The target is a thioredoxin domain-containing protein from Persephonella.

Target sequence: MVNVNKVVIELLYKNGCPACIDIIEMVKSILAELGDYSDSIDFVTLDLFKDNERVVELGMYKCPSLAINGTVHYVGTKPTKEELKNLIVCELSKLLDIKAENR

Starting minibinder sequence: MSIKEELLELLKEFALLYNGKRGALIIEMMESVVSDEMLEKLADKAINNPDGFAKIVDKMSEEQKEGSEEQFKKWIKKLEKELN

The two are predicted to dock like this:
């Protein structure tokens, strides 16, 4: 079963990538703004070498690349914070509706 | 706009065309480990012998399925010797 208990953010990362660092800080900032709702969010960095099979499975081929719940939204580009937050909140809202229905 | 960046983008475009996303990913891996001289040799090969270039990338892609950065560096050193 797909993990319906968390919003999963996956970032294709490599050393020496300033845009990758910017995205990490952007995600941290968004999670801080979401407060306790961030407990429903996992942020994972994918290592270009060790995690290469997951990277290919997602369809990523450039750093940085960013996926939310398995859907790649950015390949080789950096989102704005507003765009990224809107995507995260959208998925978080779907998750919370599901949890409310299943209680 | 560095020459390394330009050569990497050229090689990614060739690899994406001939080898798909896994091939482009191999080129993405090269950024931190290959010299400008080697990138120029690979670019010349992609232009002048695309089939040979594609075979190199395919072999690297197969070897990197369970790979590490250390193993990738060993492959690059071997490839450098073959290109010289």
């Amino acid at each position: 079963m797909v993990n319906v208990n968390k919003v999963v953010i996956e970032l294709l990362y490599k050393n020496g990538c300033p845009a990758c660092i910017d995205i990490i800080e952007m995600v941290k900032s968004i999670l801080a703004e979401l407060g306790d709702y961030s407990d429903s969010i996992d942020f994972v960095t994918l290592d270009l070498f060790k995690d290469n099979e997951r990277v290919v499975e997602l369809g990523m081929y450039k750093c940085p690349s960013l996926a939310i719940n398995g859907t790649v939204h950015y390949v080789g580009t950096k989102p704005t914070k507003e765009e990224l937050k809107n995507l995260i909140v959208c998925e978080l809202s779907k998750l919370l509706d599901i949890k409310a229905e299943n209680r | 706009m560095s020459i390394k960046e330009e050569l990497l983008e050229l090689l990614k475009e060739f690899a994406l065309l001939y080898n798909g996303k896994r091939g482009a990913l191999i080129i993405e891996m090269m950024e931190s480990v290959v010299s400008d001289e080697m990138l120029e040799k690979l670019a010349d090969k992609a232009i002048n012998n695309p089939d040979g270039f594609a075979k190199i990338v395919d072999k690297m892609s197969e070897e990197q399925k369970e790979g590490s950065e250390e193993q990738f560096k060993k492959w690059i050193k071997k490839l450098e010797k073959e290109l010289n």

All structures and binding outcomes here are computed predictions, and none has been measured in an assay.

With the swap S61A in the binder, predicted affinity stays about level with that of the parent, the best design so far. Neither serine nor alanine at this helix 4 position keeps contact with the target. Elsewhere, binder Gln64 and Lys65 lose their backbone hydrogen bonds to target Asn52, Leu25 leaves target Leu48, and Lys12 nears the like charge of target Lys14, all with little net effect. The starting design remains the parent.

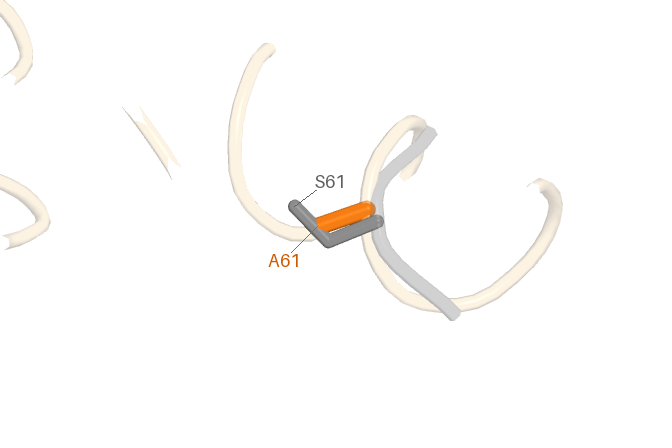
S61A has no target residue close enough to draw; in the close-ups, old side chains are gray, new ones orange and target residues blue. Throughout, dashed lines are the polar contacts of just the one model drawn; a bond that most other predictions lack is treated as absent in the text.

The effect of E28F on predicted binding is unfavorable. In the parent, Glu28 of helix 2 forms a salt bridge with target Lys14, hydrogen-bonds to the backbone of Cys63, and lies against Leu48, Lys62 and Cys63. Phenylalanine touches all of these and also reaches target Leu12 and Tyr61, but it can make neither polar bond. The wider contact apparently cannot repay that loss, and Glu28 stays.

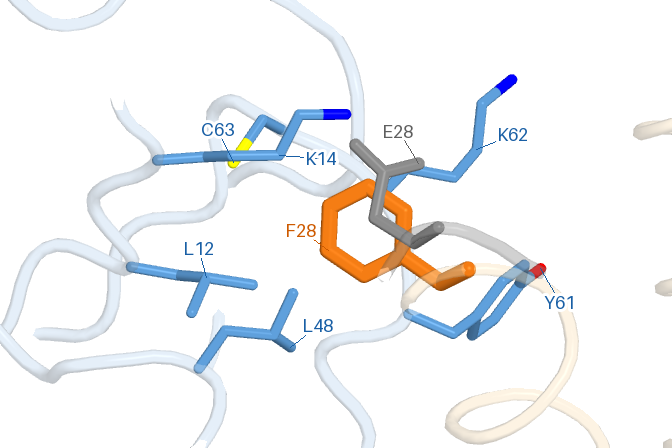
E28F with target Leu12, Lys14, Leu48, Tyr61, Lys62 and Cys63.

In terms of predicted binding, the pair R22F and S68T is a step backward. Arg22, on helix 2, offers a hydrogen bond to target Asn52, a salt bridge to Glu53 and nonpolar contact to Val56. Phenylalanine keeps only the last. In a binder loop, Thr68 gives up the faint contact of Ser68 with target Phe49. The lost arginine bonds are the likelier cause, though the swaps are not tested separately. Neither is kept.

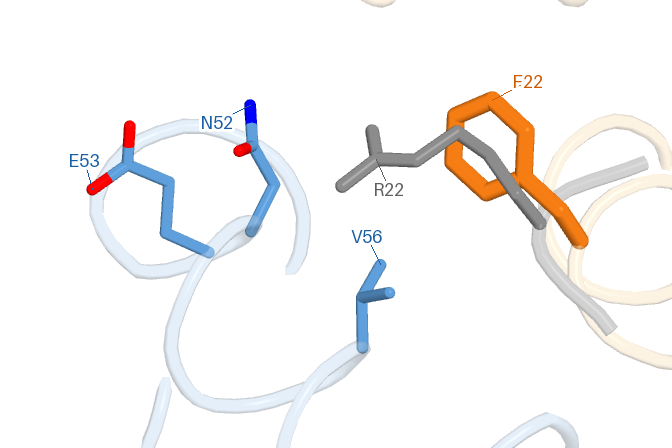
R22F with target Asn52, Glu53 and Val56.

W75D appears, in the prediction, to improve binding. Position 75 lies in helix 5, where neither tryptophan nor aspartate makes steady contact with the target. The only change noted at the interface is that binder Lys65 loses its hold on target Asn52 and Glu53, so the contacts do not explain the gain. This mutant becomes the parent.

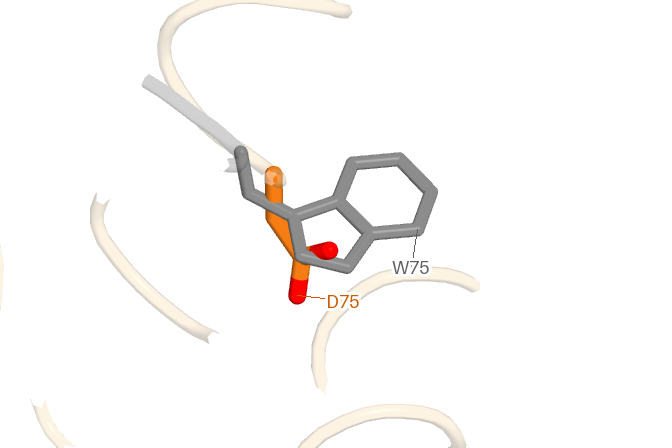
W75D, with no target residue near enough to be drawn.

When the E63K mutant is compared with the new parent, its modelled binding is about equivalent. The swap reverses a charge on helix 4, but neither side chain engages the target, which may be why it matters so little. The parent keeps Glu63.

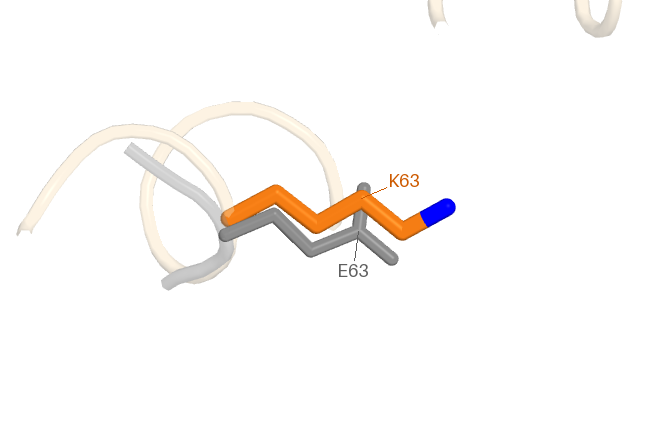
E63K, with no target residue near enough to be drawn.

Predicted affinity following K12R and E31D turns out higher. Lys12 of helix 1 has no steady partner, whereas arginine rests against target Lys62, despite their shared positive charge. On helix 2, Asp31 preserves the salt bridge that Glu31 makes with target Lys14, using a side chain one methylene shorter. Added packing or a less flexible ion pair could each help, and the credit cannot be divided. Both swaps pass into the parent.

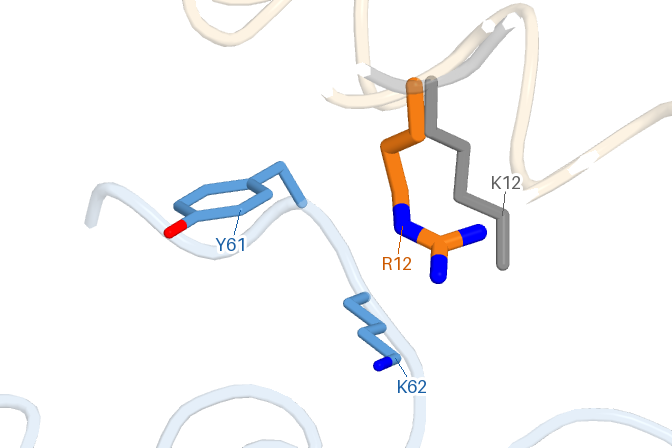
K12R with target Tyr61 and Lys62.

With A24K and E66A together, affinity for the target is expected to fall sharply. Lys24 on helix 2 touches target Tyr61, as alanine does, but its surroundings change. Binder Leu16 and Lys21 both lose Tyr61, and Lys21 also loses target Gly59, while Glu28 picks up a contact with the tyrosine. The long lysine may crowd its neighbors away from the ring. The loop swap E66A removes only a glancing contact with target Asn52, though it could contribute. Both are discarded.

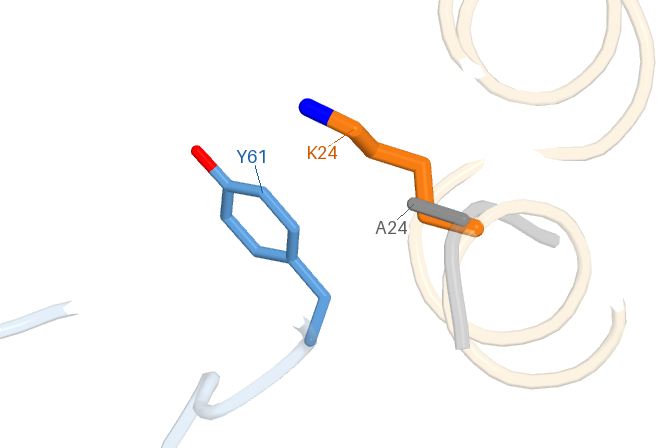
A24K with target Tyr61.

The combined effect of M29L and F72M on computed binding is strongly unfavorable. Position 29 on helix 2 still meets target Leu48 and Phe49, and position 72 on helix 5 still meets Phe49. However, binder Leu25 loses Leu48 and Asn52, and Arg22 loses its salt bridge to target Glu53. Both swaps preserve hydrophobicity while changing shape, which suggests that this patch needs a particular fit. Met29 and Phe72 stay.

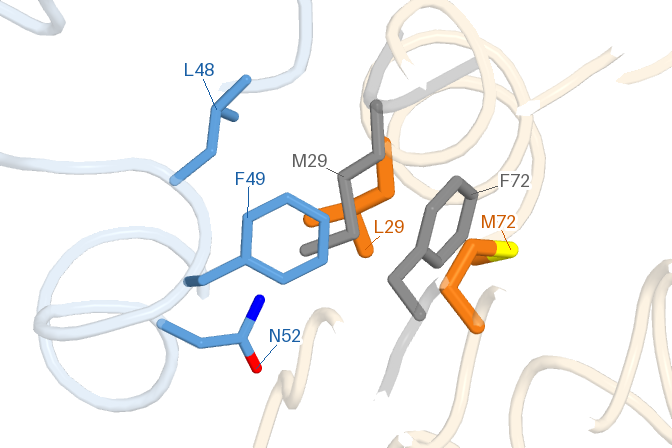
M29L and F72M with target Leu48, Phe49 and Asn52.

For predicted binding, L25R with E28W is a long step backward. In the parent, Leu25 nestles among target Leu48, Asn52, Val55 and Tyr61, and Glu28 supplies its bonds to Lys14 and Cys63. The mutant cannot be placed on the target with confidence, so its contacts cannot be interpreted. Putting a charge into a largely nonpolar site while replacing a bonded carboxylate with a bulky ring plausibly disrupts the center of the interface. The parent is unchanged.

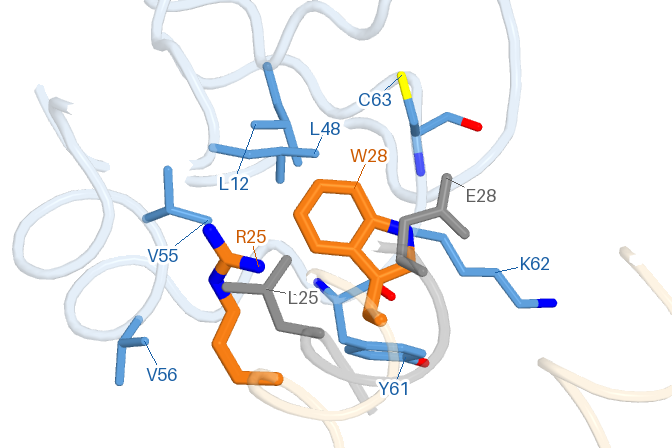
L25R and E28W with target Leu12, Leu48, Val55, Val56, Tyr61, Lys62 and Cys63.

Q64F appears to impair modelled binding. Gln64, on helix 4, has a backbone hydrogen bond with target Asn52. Phenylalanine instead leans on Asn52 and Phe49, while binder Arg22 and Leu25 lose their own links to Asn52. The ring seems to gain nonpolar contact at the expense of the arrangement around this asparagine, and Gln64 is retained.

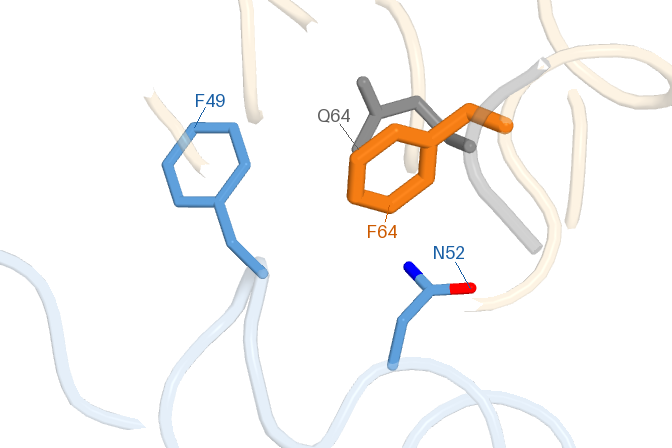
Q64F with target Phe49 and Asn52.

Set against the parent, the mutant carrying D31N and E69D is predicted to bind far worse. Asparagine is close to aspartate in size but uncharged, and the salt bridge from position 31 to target Lys14 fades to a marginal contact. Asp69, on helix 5, still lies against target Phe49. The binder also loses the Arg22 bridge to Glu53 and the links from Leu25 and Gln64 to Asn52. Either the missing charge or the shorter side chain at 69 could be responsible, and neither swap is kept.

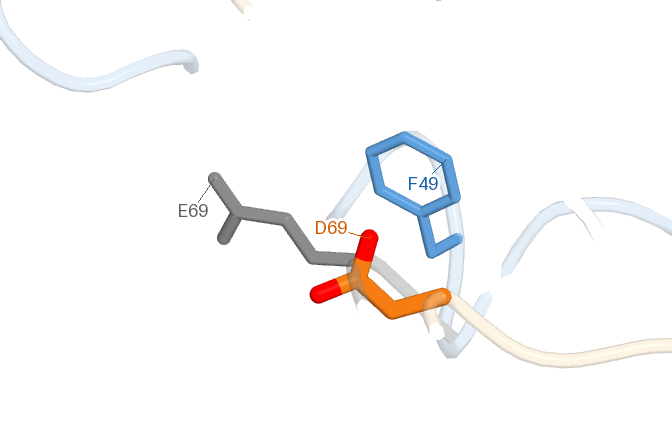
E69D with target Phe49.

After D31F and Q64M, computed affinity is much lower. Phe31 has no steady contact with the target, so the bridge to Lys14 is gone. Met64 touches target Asn52 without the backbone hydrogen bond, and binder Arg22 and Leu25 again let go of that residue. The pattern echoes Q64F and suggests that nonpolar side chains suit this spot poorly, though the two swaps may share the cost. The parent stands.

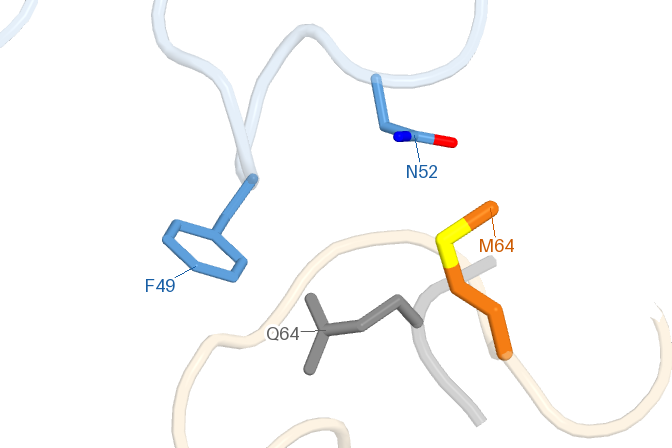
Q64M with target Phe49 and Asn52.

In the event of L25I and E69Y, predicted affinity decreases. Isoleucine keeps target Val55 and Tyr61 but trades Leu48 and Asn52 for Val56 and Met60. Branching closer to the backbone evidently directs the same atoms toward a different part of the site. Tyr69 meets target Phe49, as glutamate does, and finds no new partner. The loss cannot be assigned to one swap, and both are dropped.

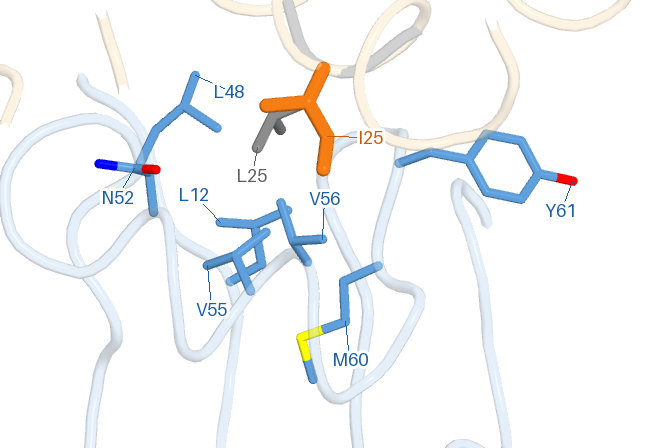
L25I with target Leu12, Leu48, Asn52, Val55, Val56, Met60 and Tyr61.

The predicted effect of R12D is unfavorable for binding. An acid might seem a better neighbor than arginine for target Lys62, yet aspartate only grazes it and forms no salt bridge. Binder Arg22, Leu25 and Gln64 also lose their links to target Asn52. Reach and packing seem to matter more than charge complementarity at position 12, and Arg12 stays.

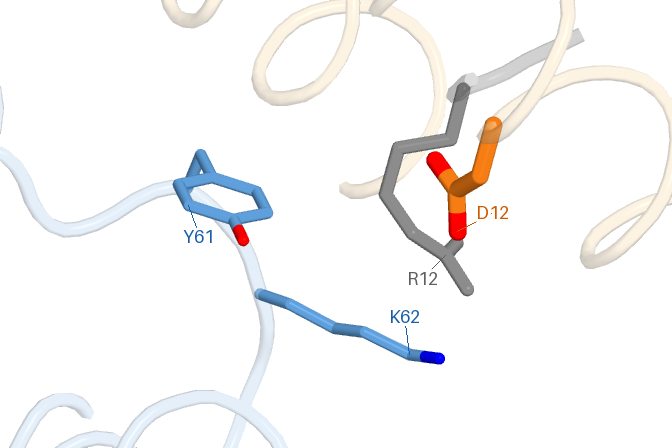
R12D with target Tyr61 and Lys62.

In terms of modelled binding, L25K falls far behind the parent. Lysine keeps all of leucine's partners, adds target Val56, and hydrogen-bonds to Asn52 and the backbone of Leu48. Binder Lys65 also regains its backbone bond with Asn52. However, neighboring Arg22 loses its bonds to Asn52 and Glu53. The new contacts probably cannot offset both that loss and the cost of drawing a charged group out of water into a mostly hydrophobic site. Leu25 is retained.

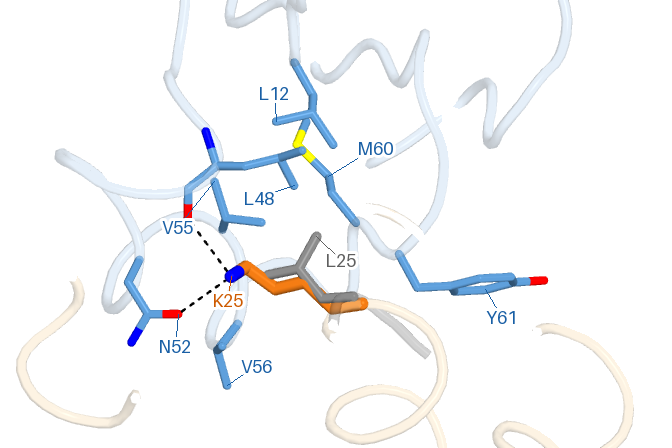
L25K with target Leu12, Leu48, Asn52, Val55, Val56, Met60 and Tyr61.

L16A with E69M appears to impair predicted binding severely. Leu16 extends from helix 1 to target Tyr61, and alanine is too short to reach it. Met69 maintains the contact of glutamate with target Phe49. Uncovering the tyrosine is the more visible defect, although removing the charge at 69 may also matter. Neither swap is carried forward.

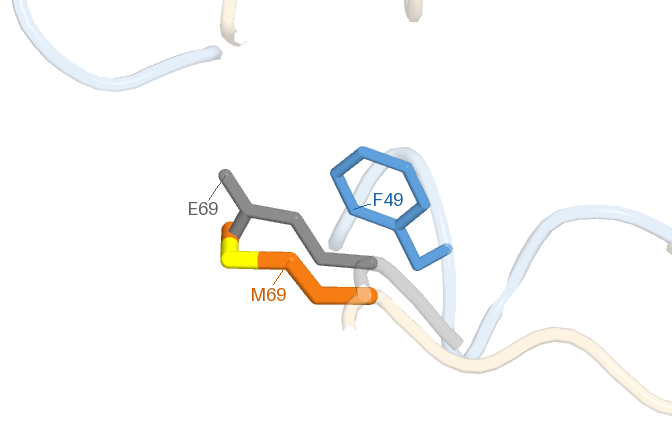
E69M with target Phe49.

The mutant with E9D and A24G is computed to bind better than the parent. On helix 1, Asp9 keeps the salt bridge that Glu9 makes with target Lys62. Gly24 only brushes target Tyr61, where alanine packs against it, and binder Arg12 now reaches the ring. Removing the methyl group may let the tyrosine settle closer, which would fit the crowding suspected with Lys24, but the shorter acid could also be responsible. This mutant becomes the parent.

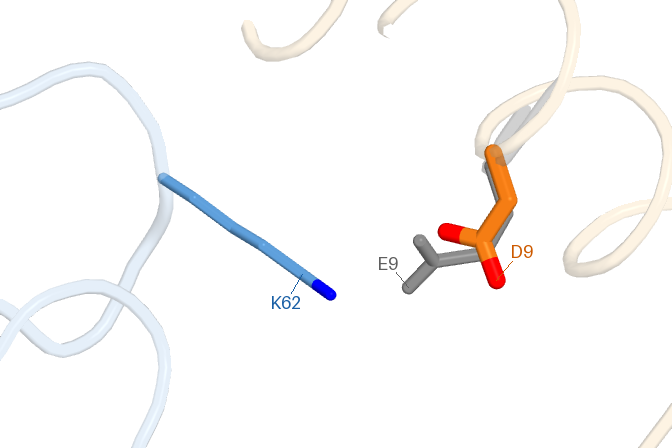
E9D with target Lys62.

Expected affinity following R12N and E69D turns out far lower. Asn12 stays against target Lys62 and hydrogen-bonds to the backbone of Tyr61, but gives up arginine's packing on that residue. Asp69 still touches target Phe49. Binder Arg22 loses its hydrogen bond to Asn52, and Leu25 loses Leu48 and Asn52. The result fits a preference for a long side chain at 12, although E69D has now appeared in two much poorer mutants and may bear part of the cost. Neither swap is kept.

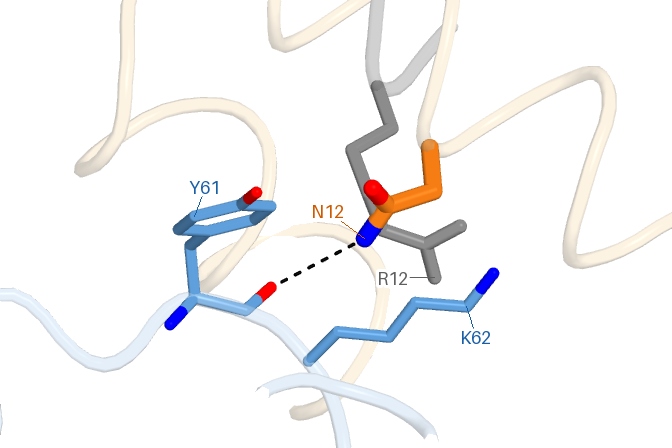
R12N with target Tyr61 and Lys62.

The best design overall therefore carries E9D, K12R, A24G, E31D and W75D. It is predicted to bind far better than the starting design, and its interface is modelled with confidence.

Final sequence: MSIKEELLDLLREFALLYNGKRGGLIIEMMDSVVSDEMLEKLADKAINNPDGFAKIVDKMSEEQKEGSEEQFKKDIKKLEKELN

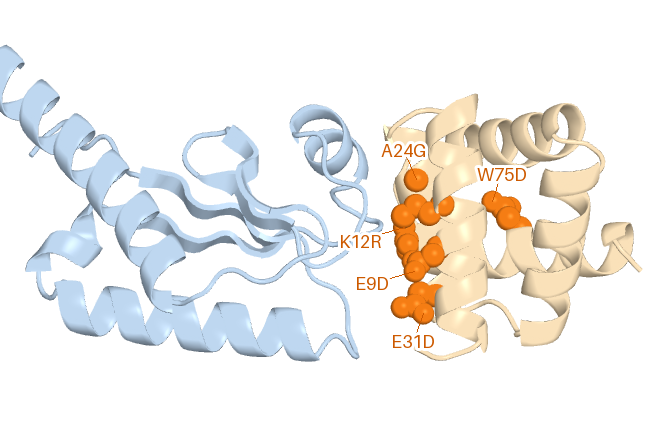
The final complex, with the target in pale blue, the binder in pale orange and the side chains that differ from the start as orange spheres.

Against this target, the predictions favor a closely fitted nonpolar center bordered by specific polar bonds. Binder Leu25 occupies the site formed by target Leu48, Asn52, Val55 and Tyr61, while Met29, Phe72 and Glu69 surround target Phe49. Target Tyr61 is best served by Leu16, Lys21 and the long side chain of Arg12, with a very small residue at binder position 24.

At the border, the predictions favor acids at binder positions 28 and 31 for target Lys14, and at position 9 for target Lys62. Glutamate at 28 also bonds to the backbone of target Cys63, and the best design uses aspartate at 9 and 31. Arg22 and Gln64 hold target Asn52, whose contacts are lost in many of the poorer mutants. Aspartate is preferred to tryptophan at 75, for reasons the contacts leave open.

The models argue against a positive charge at 25, a short side chain at 12, and aromatic rings in place of the polar residues at 22, 28, 31 or 64. On the evidence of paired swaps, they also discourage bulk at 24, trimming Leu16 and reshaping the side chains around target Phe49. Extra contacts are not expected to help when they displace the bonds and packing already in place.